# Designing a minibinder for an ESAT-6-like protein

The target is an ESAT-6-like protein from unclassified Chloroflexota.

Target sequence: MVNIQVSPERLRSVASTLDSNRQEVDSTLTNMVNTINNLQGEWTGLAQVDYANMFNEQVPKMRTNLAEILENLTQDLRRIADEFERVDQEVI

Starting binder: VEEILRVLEEARQKLKRIMAASFDLVAELYRKAGESEAAQRALAEKSRATEAFIDAGFAEEARRAIEADRLDRLIRRLENGEGGELGRLNN

Folding the sequences together gives this model.
Amino acid sequence: MVNIQVSPERLRSVASTLDSNRQEVDSTLTNMVNTINNLQGEWTGLAQVDYANMFNEQVPKMRTNLAEILENLTQDLRRIADEFERVDQEVI
Amino acid sequence: VEEILRVLEEARQKLKRIMAASFDLVAELYRKAGESEAAQRALAEKSRATEAFIDAGFAEEARRAIEADRLDRLIRRLENGEGGELGRLNN
């Protein structure tokens, strides 16, 4: 551990990747919602209506859950990077 | 119809890929940074729970719902005397 197997720069680079991944998750979910809500006769019926209602109820839960996971991981990596910079400077 | 299923399945797989890659990156960094064994186990458990959550299957439910509406349409056609067309609906 103290043998510096990971750099603050690497930790922050991955944190930025996680933030980009969070945005991509959100975009993917939004695209799914748009697809379901804009079927325009490609799929019609009573089951379609029931599915769309269920889908629109559940997607916000998934969006929140996945976003919070990635945000927490991002913040944790940044915390670790800050700790390594502080320790590296003090060498005690 | 099949386009809709394809879009939903591709989105599900994309979400799984993004989350799995994210957890793999963090797991590598936790190990190299010396995070506790408890923290590494919690991360691995969270990764598995997230995959199962995504796999809970919006695409599979859409497939079932599409088949239900397709079958309902076939039944209505047969009830109206338009029979003999069951083979055409093999999409």

Every structure and outcome here is a computer prediction, with no laboratory measurement behind it.

## 1. Binder Tyr30

Leucine in place of Tyr30, in the binder's first helix, is predicted to destabilize the complex. The tyrosine hydrogen-bonds to the target's Asp76 and lies against Ile80. Leucine, shorter and lacking a hydroxyl, holds no lasting contact, and the binder's nearby Ala33 lets go of target Phe84. Reach probably matters here.

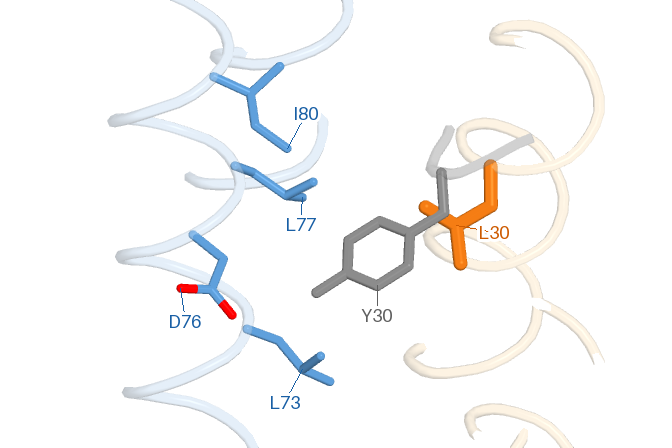
Leucine (orange) in place of Tyr30 (gray), with target residues including Asp76 and Ile80 in blue. Each close-up shows one of several predicted models, with close polar atoms joined by dashes; a bond that most other predictions lack is treated as absent in the text.

## 2. Binder Glu60

With tyrosine in place of Glu60, in the second helix, the candidate comes out behind in the prediction. Neither side chain steadily touches the target. The binder's Ala65 and Ile66 lose contact with target Trp43, so the effect may be indirect. The starting design remains the best so far.

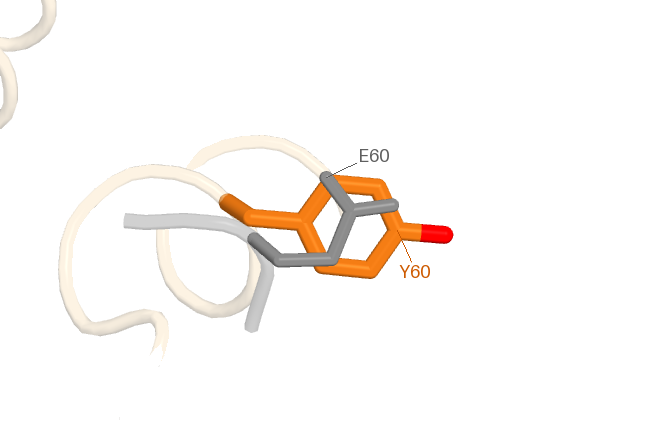
Tyrosine in place of Glu60, with no target residue near enough to draw.

## 3. Binder Ile4 and Leu29

Methionine in place of Ile4 and alanine in place of Leu29, both in the first helix, are predicted to be tolerated together. Methionine trades the target's Trp43 for Thr35, Asn38 and Glu42 while keeping Leu39. Alanine retains target Val14 but gives up Leu11 and Leu77. The binder's Tyr30 picks up Leu77, perhaps compensating. Neither substitution is kept.

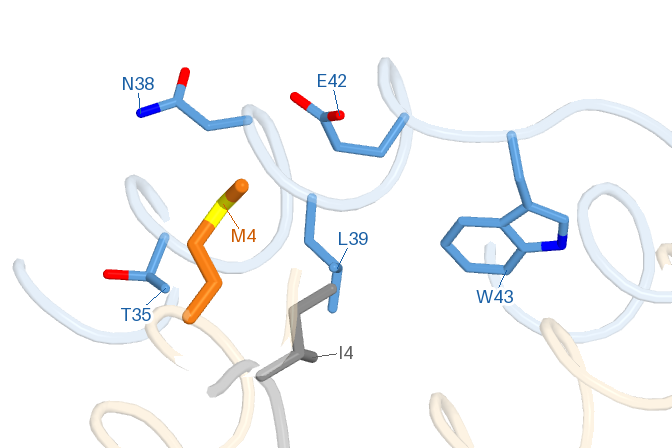
Methionine in place of Ile4, near target Thr35, Asn38, Leu39, Glu42 and Trp43.

## 4. Binder Glu61

Phenylalanine in place of Glu61, in the second helix, is predicted to stabilize the complex. Glutamate rests against the target's Tyr51 and Met54. The ring keeps Met54 and extends to Phe55, Gln58, Val59 and Met62, while a backbone hydrogen bond to Tyr51 passes from binder Phe58 to this position. This largely oily patch probably suits a hydrophobic group better than a charge. The candidate becomes the best design so far.

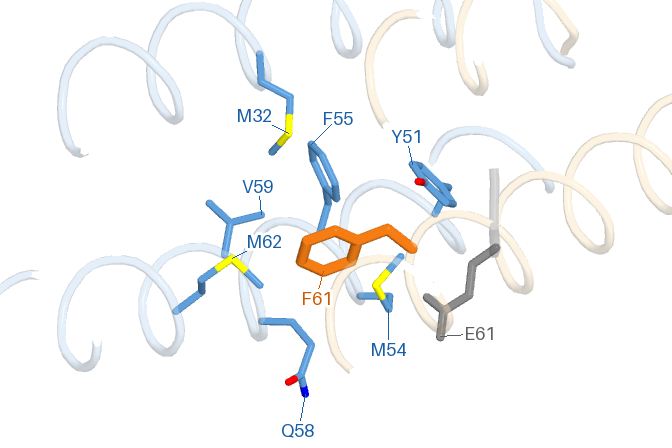
Phenylalanine in place of Glu61, among target Tyr51, Met54, Phe55, Val59 and Met62.

## 5. Binder Ser22 and Ile54

With lysine in place of Ser22 and leucine in place of Ile54, one in each helix, predicted binding is sharply reduced. Serine hydrogen-bonds to the target's Asn21. Lysine loses that bond and presses against Leu18, Asn21 and Leu70, bringing a charge into greasy surroundings. Leucine keeps isoleucine's contact with target Leu66 and adds Met62. The lysine looks the likelier cause, though this pair cannot establish that.

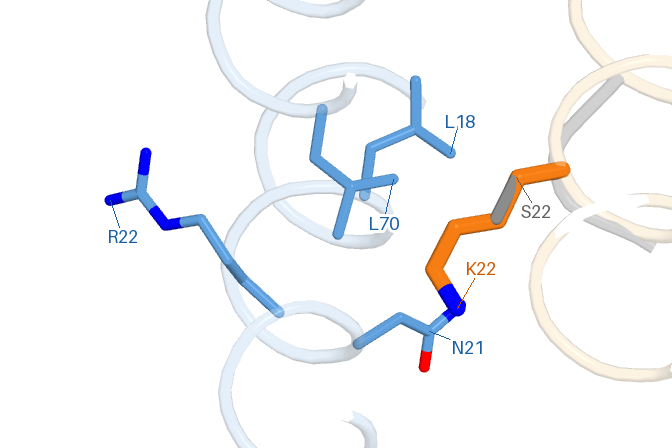
Lysine in place of Ser22, beside target Leu18, Asn21 and Leu70.

## 6. Binder Lys32 and Arg76

Arginine in place of Lys32 and lysine in place of Arg76 are predicted to be neutral as a pair. Both preserve the charge but loosen a contact. In the first helix, Arg32 only grazes the target's Val6, where lysine rested. In the second, Lys76 brushes target Thr44 and lacks arginine's hydrogen bond to the Glu42 backbone. These contacts may contribute little, and the substitutions are dropped.

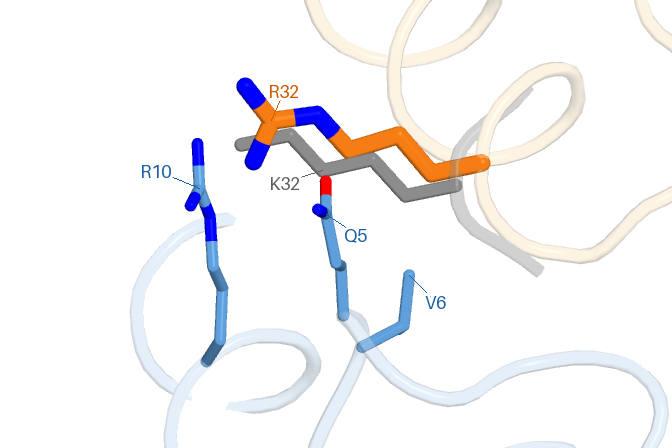
Arginine in place of Lys32, near target Gln5, Val6 and Arg10.

## 7. Binder Val7 and Met19

The prediction puts tyrosine in place of Val7 with isoleucine in place of Met19 behind the best design so far. Both first-helix positions lose a hydrophobic partner. Tyrosine keeps the target's Met32 and Thr35 but not Ile36, while isoleucine keeps Leu66 and Leu70 but not Ile69. A bulky ring may fit less well than compact valine, or a branched chain less well than flexible methionine.

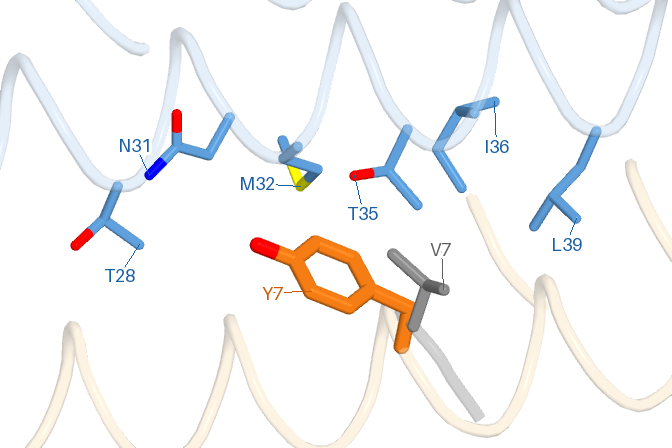
Tyrosine in place of Val7, near target Met32, Thr35 and Ile36.

## 8. Binder Ala68 and Asp69

Tryptophan in place of Ala68 and phenylalanine in place of Asp69, neighbors in the second helix, are together predicted to be damaging. Tryptophan adds the target's Ala47 to alanine's contacts with Trp43 and Tyr51. Phenylalanine loses aspartate's contact with Trp43 and finds no stable replacement. Either that loss or crowding by the rings could be responsible.

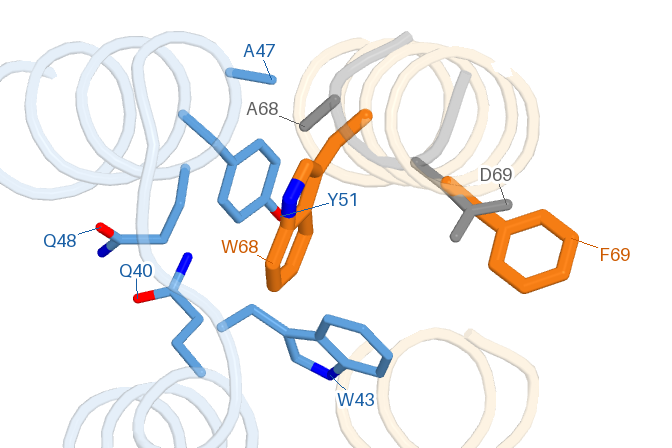
Tryptophan in place of Ala68 and phenylalanine in place of Asp69, near target Trp43, Ala47 and Tyr51.

## 9. Binder Leu8

Phenylalanine in place of Leu8, in the first helix, is predicted to be deleterious. The ring keeps leucine's partners, the target's Ile36 and Phe55, and also reaches Met32 and Tyr51. Yet the second helix pays a price: binder Phe61 loses target Met54, Arg64 loses its salt bridge to Asp50, and Ala68 loses Trp43. The extra bulk may nudge that helix out of position.

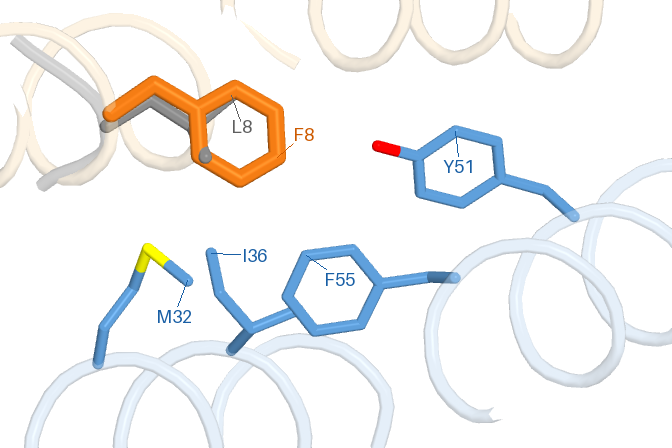
Phenylalanine in place of Leu8, among target Met32, Ile36, Tyr51 and Phe55.

## 10. Binder Ser22

Asparagine in place of Ser22 comes out far behind in the prediction. It preserves the hydrogen bond to the target's Asn21 and, like lysine, also meets Leu18 and Leu70. Because this substitution stands alone, it shows that a change here suffices for a large predicted loss, even without a charge. The site seems too tight for much more than serine.

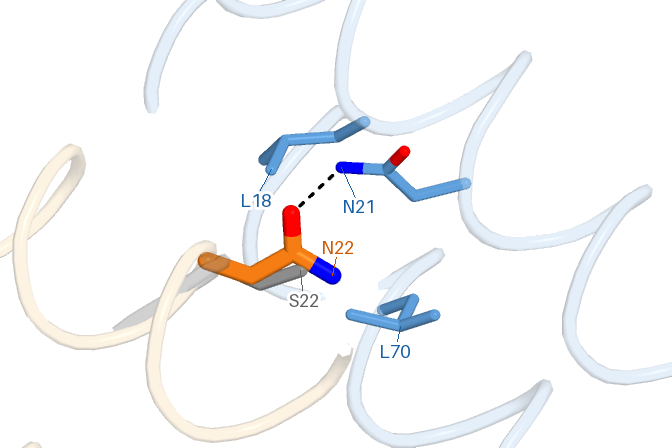
Asparagine in place of Ser22, beside target Leu18, Asn21 and Leu70.

## 11. Binder Ile18 and Lys32

With tryptophan in place of Ile18 and threonine in place of Lys32, both in the first helix, predicted binding is essentially unchanged. Tryptophan covers the same target residues as isoleucine, Asn21, Glu24 and Val25, suggesting spare room with little to gain. Threonine only skims target Val2 and Val6, while the binder's Ala33 now rests on Val6. The pair is not carried forward.

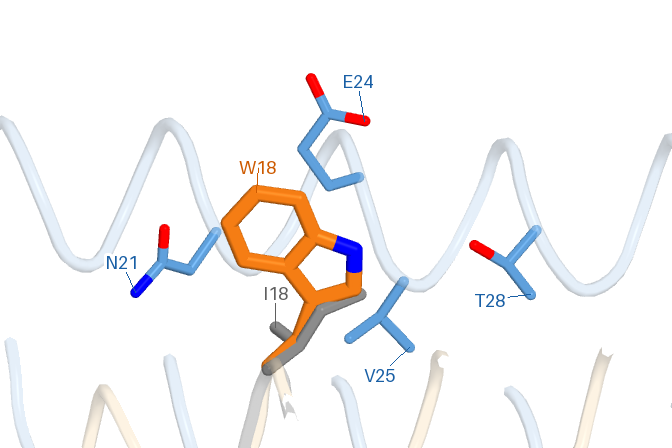
Tryptophan in place of Ile18, over target Asn21, Glu24 and Val25.

## 12. Binder Val26 and Phe61

Phenylalanine in place of Val26 and tyrosine in place of Phe61 are predicted to be tolerated in combination. In the first helix, Phe26 adds the target's Val14, Asp76 and Leu77 to valine's Leu18 and Leu73. Tyr61 keeps the backbone hydrogen bond to target Tyr51 and touches Phe55, Val59 and Met62, but loses Met54 and Gln58. The changes could be offsetting or individually harmless, and neither is retained.

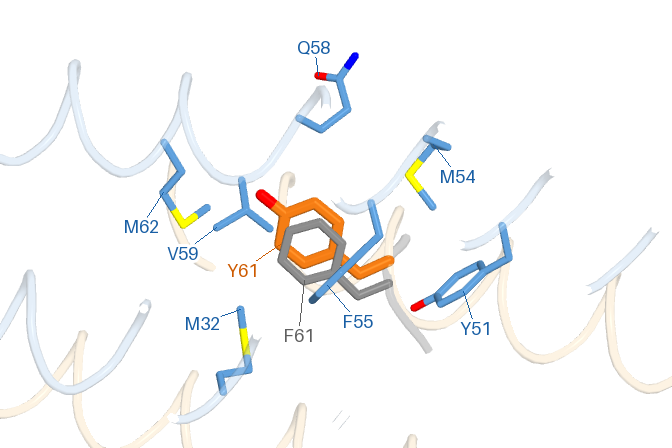
Tyrosine in place of Phe61, among target Tyr51, Phe55, Val59 and Met62.

## 13. Binder Ala65

Valine in place of Ala65, in the second helix, is predicted to destabilize the complex. It keeps alanine's contact with the target's Tyr51 and adds Trp43, so the contacts offer no clear explanation. Valine is less comfortable in helices than alanine, and its branched side chain may crowd those rings.

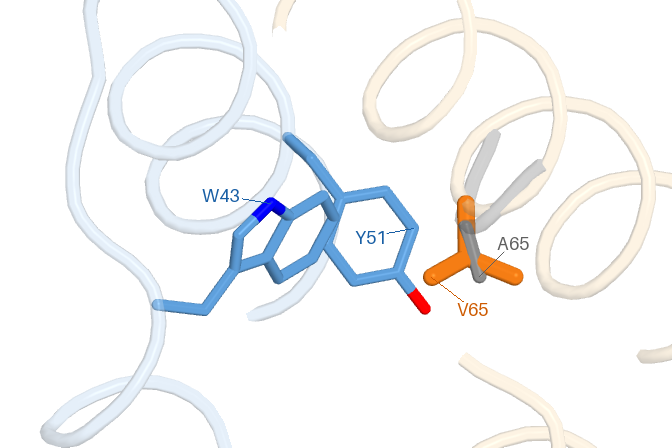
Valine in place of Ala65, beside target Trp43 and Tyr51.

## 14. Binder Phe61

Predicted binding is reduced with proline in place of Phe61. Proline still touches the target's Met54 and Phe55, but loses Gln58, Val59, Met62 and the backbone hydrogen bond to Tyr51. It has no backbone amide hydrogen to donate and tends to kink helices, so the harm may lie in the main chain as well as in the lost packing.

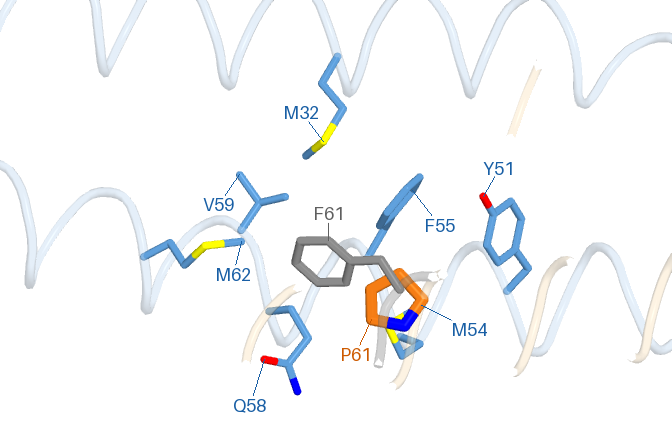
Proline in place of Phe61, near target Tyr51, Met54 and Phe55.

## 15. Binder Glu35 and Asp72

Methionine in place of Glu35 and serine in place of Asp72 are predicted to be beneficial together. In the loop after the first helix, Glu35 has no lasting target contact, whereas methionine settles on the target's hydrophobic Ile80. In the second helix, Ser72 keeps aspartate's contact with target Trp43 and its hydrogen bond to the Thr44 backbone. Nearby, binder Ala65 gains contact with Trp43 and Asp69 hydrogen-bonds to it.

Both substitutions remove a negative charge, which may help near acidic target residues such as Asp76 and Glu42. Their contributions cannot be separated, and both join Phe61 in the best design so far.

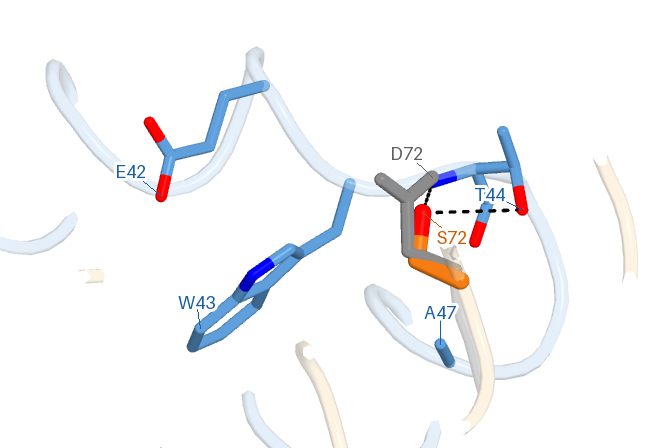
Serine in place of Asp72, near target Glu42, Trp43, Thr44 and Ala47.

## 16. Binder Arg76

Tyrosine in place of Arg76 is predicted to be neutral. Arginine hydrogen-bonds to the backbone of the target's Glu42 and leans on Thr44, while tyrosine holds no steady contact at all. As the earlier lysine suggested, these interactions appear dispensable. Arginine stays.

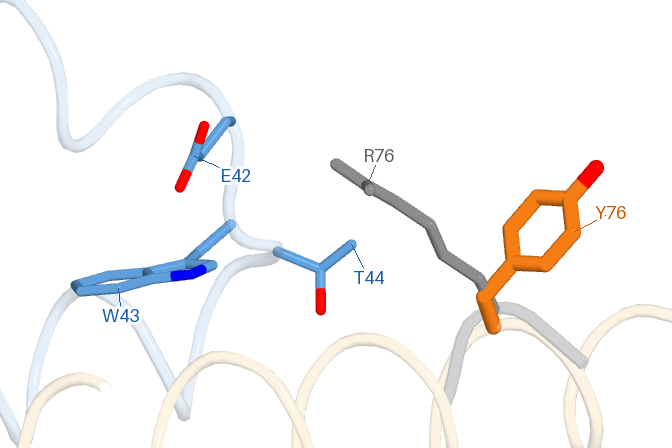
Tyrosine in place of Arg76, near target Glu42, Trp43 and Thr44.

## 17. Binder Ser22

Arginine in place of Ser22 comes out behind in the prediction. It hydrogen-bonds to the target's Asn21, as serine does, but also pushes against Leu18 and Leu70. The binder's Lys14 and Ile18 lose their contacts with target Glu24 and Asn21, respectively, as they did in the candidate with Lys22. A larger polar side chain probably wedges the helices apart, though size alone does not explain the bigger loss with asparagine.

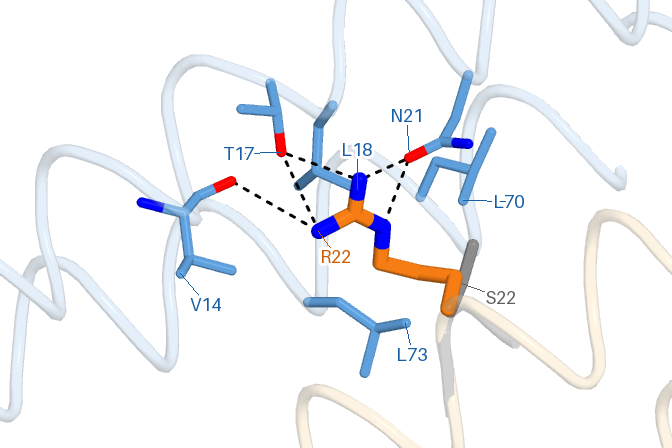
Arginine in place of Ser22, near target Leu18, Asn21 and Leu70.

## 18. Binder Phe61

Leucine in place of Phe61 leaves predicted binding about the same. Like proline, it touches the target's Met54 and Phe55 without reaching Gln58, Val59 or Met62. Unlike proline, it preserves the backbone hydrogen bond to Tyr51. This suggests that a hydrophobic side chain on an intact helix matters more than the ring's full reach. Phenylalanine is retained.

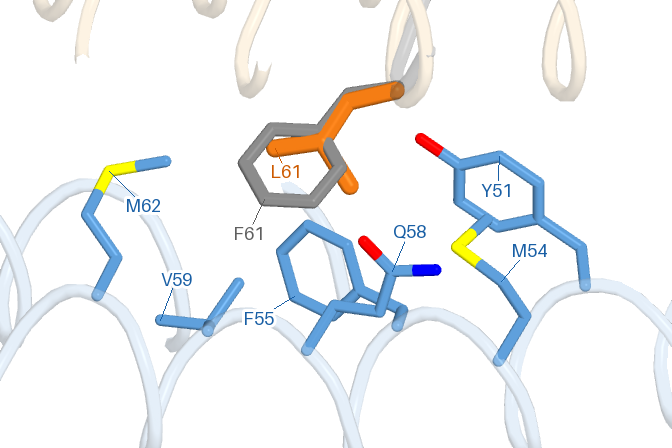
Leucine in place of Phe61, near target Tyr51, Met54 and Phe55.

## What the predictions favor

The best design overall is candidate 15, with methionine in place of Glu35, phenylalanine in place of Glu61 and serine in place of Asp72. It comes out far ahead of the starting design, with a confidently predicted interface.

Final binder: VEEILRVLEEARQKLKRIMAASFDLVAELYRKAGMSEAAQRALAEKSRATEAFIDAGFAEFARRAIEADRLSRLIRRLENGEGGELGRLNN

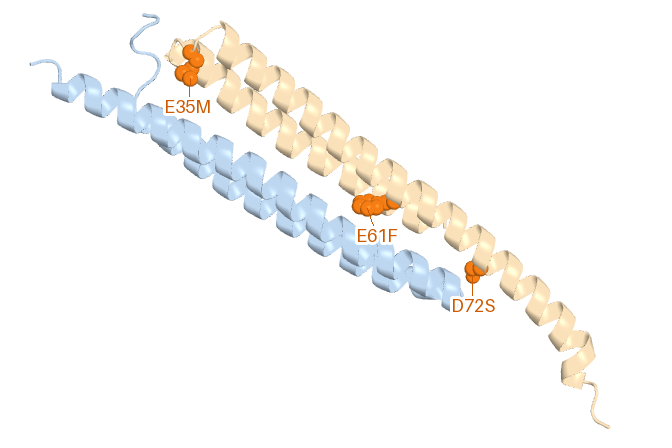
The final complex, with the target pale blue, the binder pale orange and the changed side chains as orange spheres.

The predictions favor a long hydrophobic face. The binder's first helix supplies it through Val7, Leu8, Leu15, Met19 and Val26, which cover target residues including Met32, Ile36, Val25, Leu70 and Leu73. Position 22 does best as a small serine bonded to target Asn21. Position 30 prefers tyrosine to leucine beside target Ile80, which the binder's Met35 also covers.

In the second helix, position 61 calls for a hydrophobic, helix-compatible residue, such as phenylalanine or leucine, against target Met54 and Phe55. Around target Trp43 and Tyr51, the favored arrangement is compact: alanines at 65 and 68, aspartate at 69 and serine at 72. Binder positions 18, 32 and 76 appear more forgiving.

The predictions argue against larger polar residues at binder position 22, glutamate or proline at 61, tyrosine at 60, and added bulk at 8 or 65. On this target, a side chain that touches more residues often fares no better, and sometimes worse.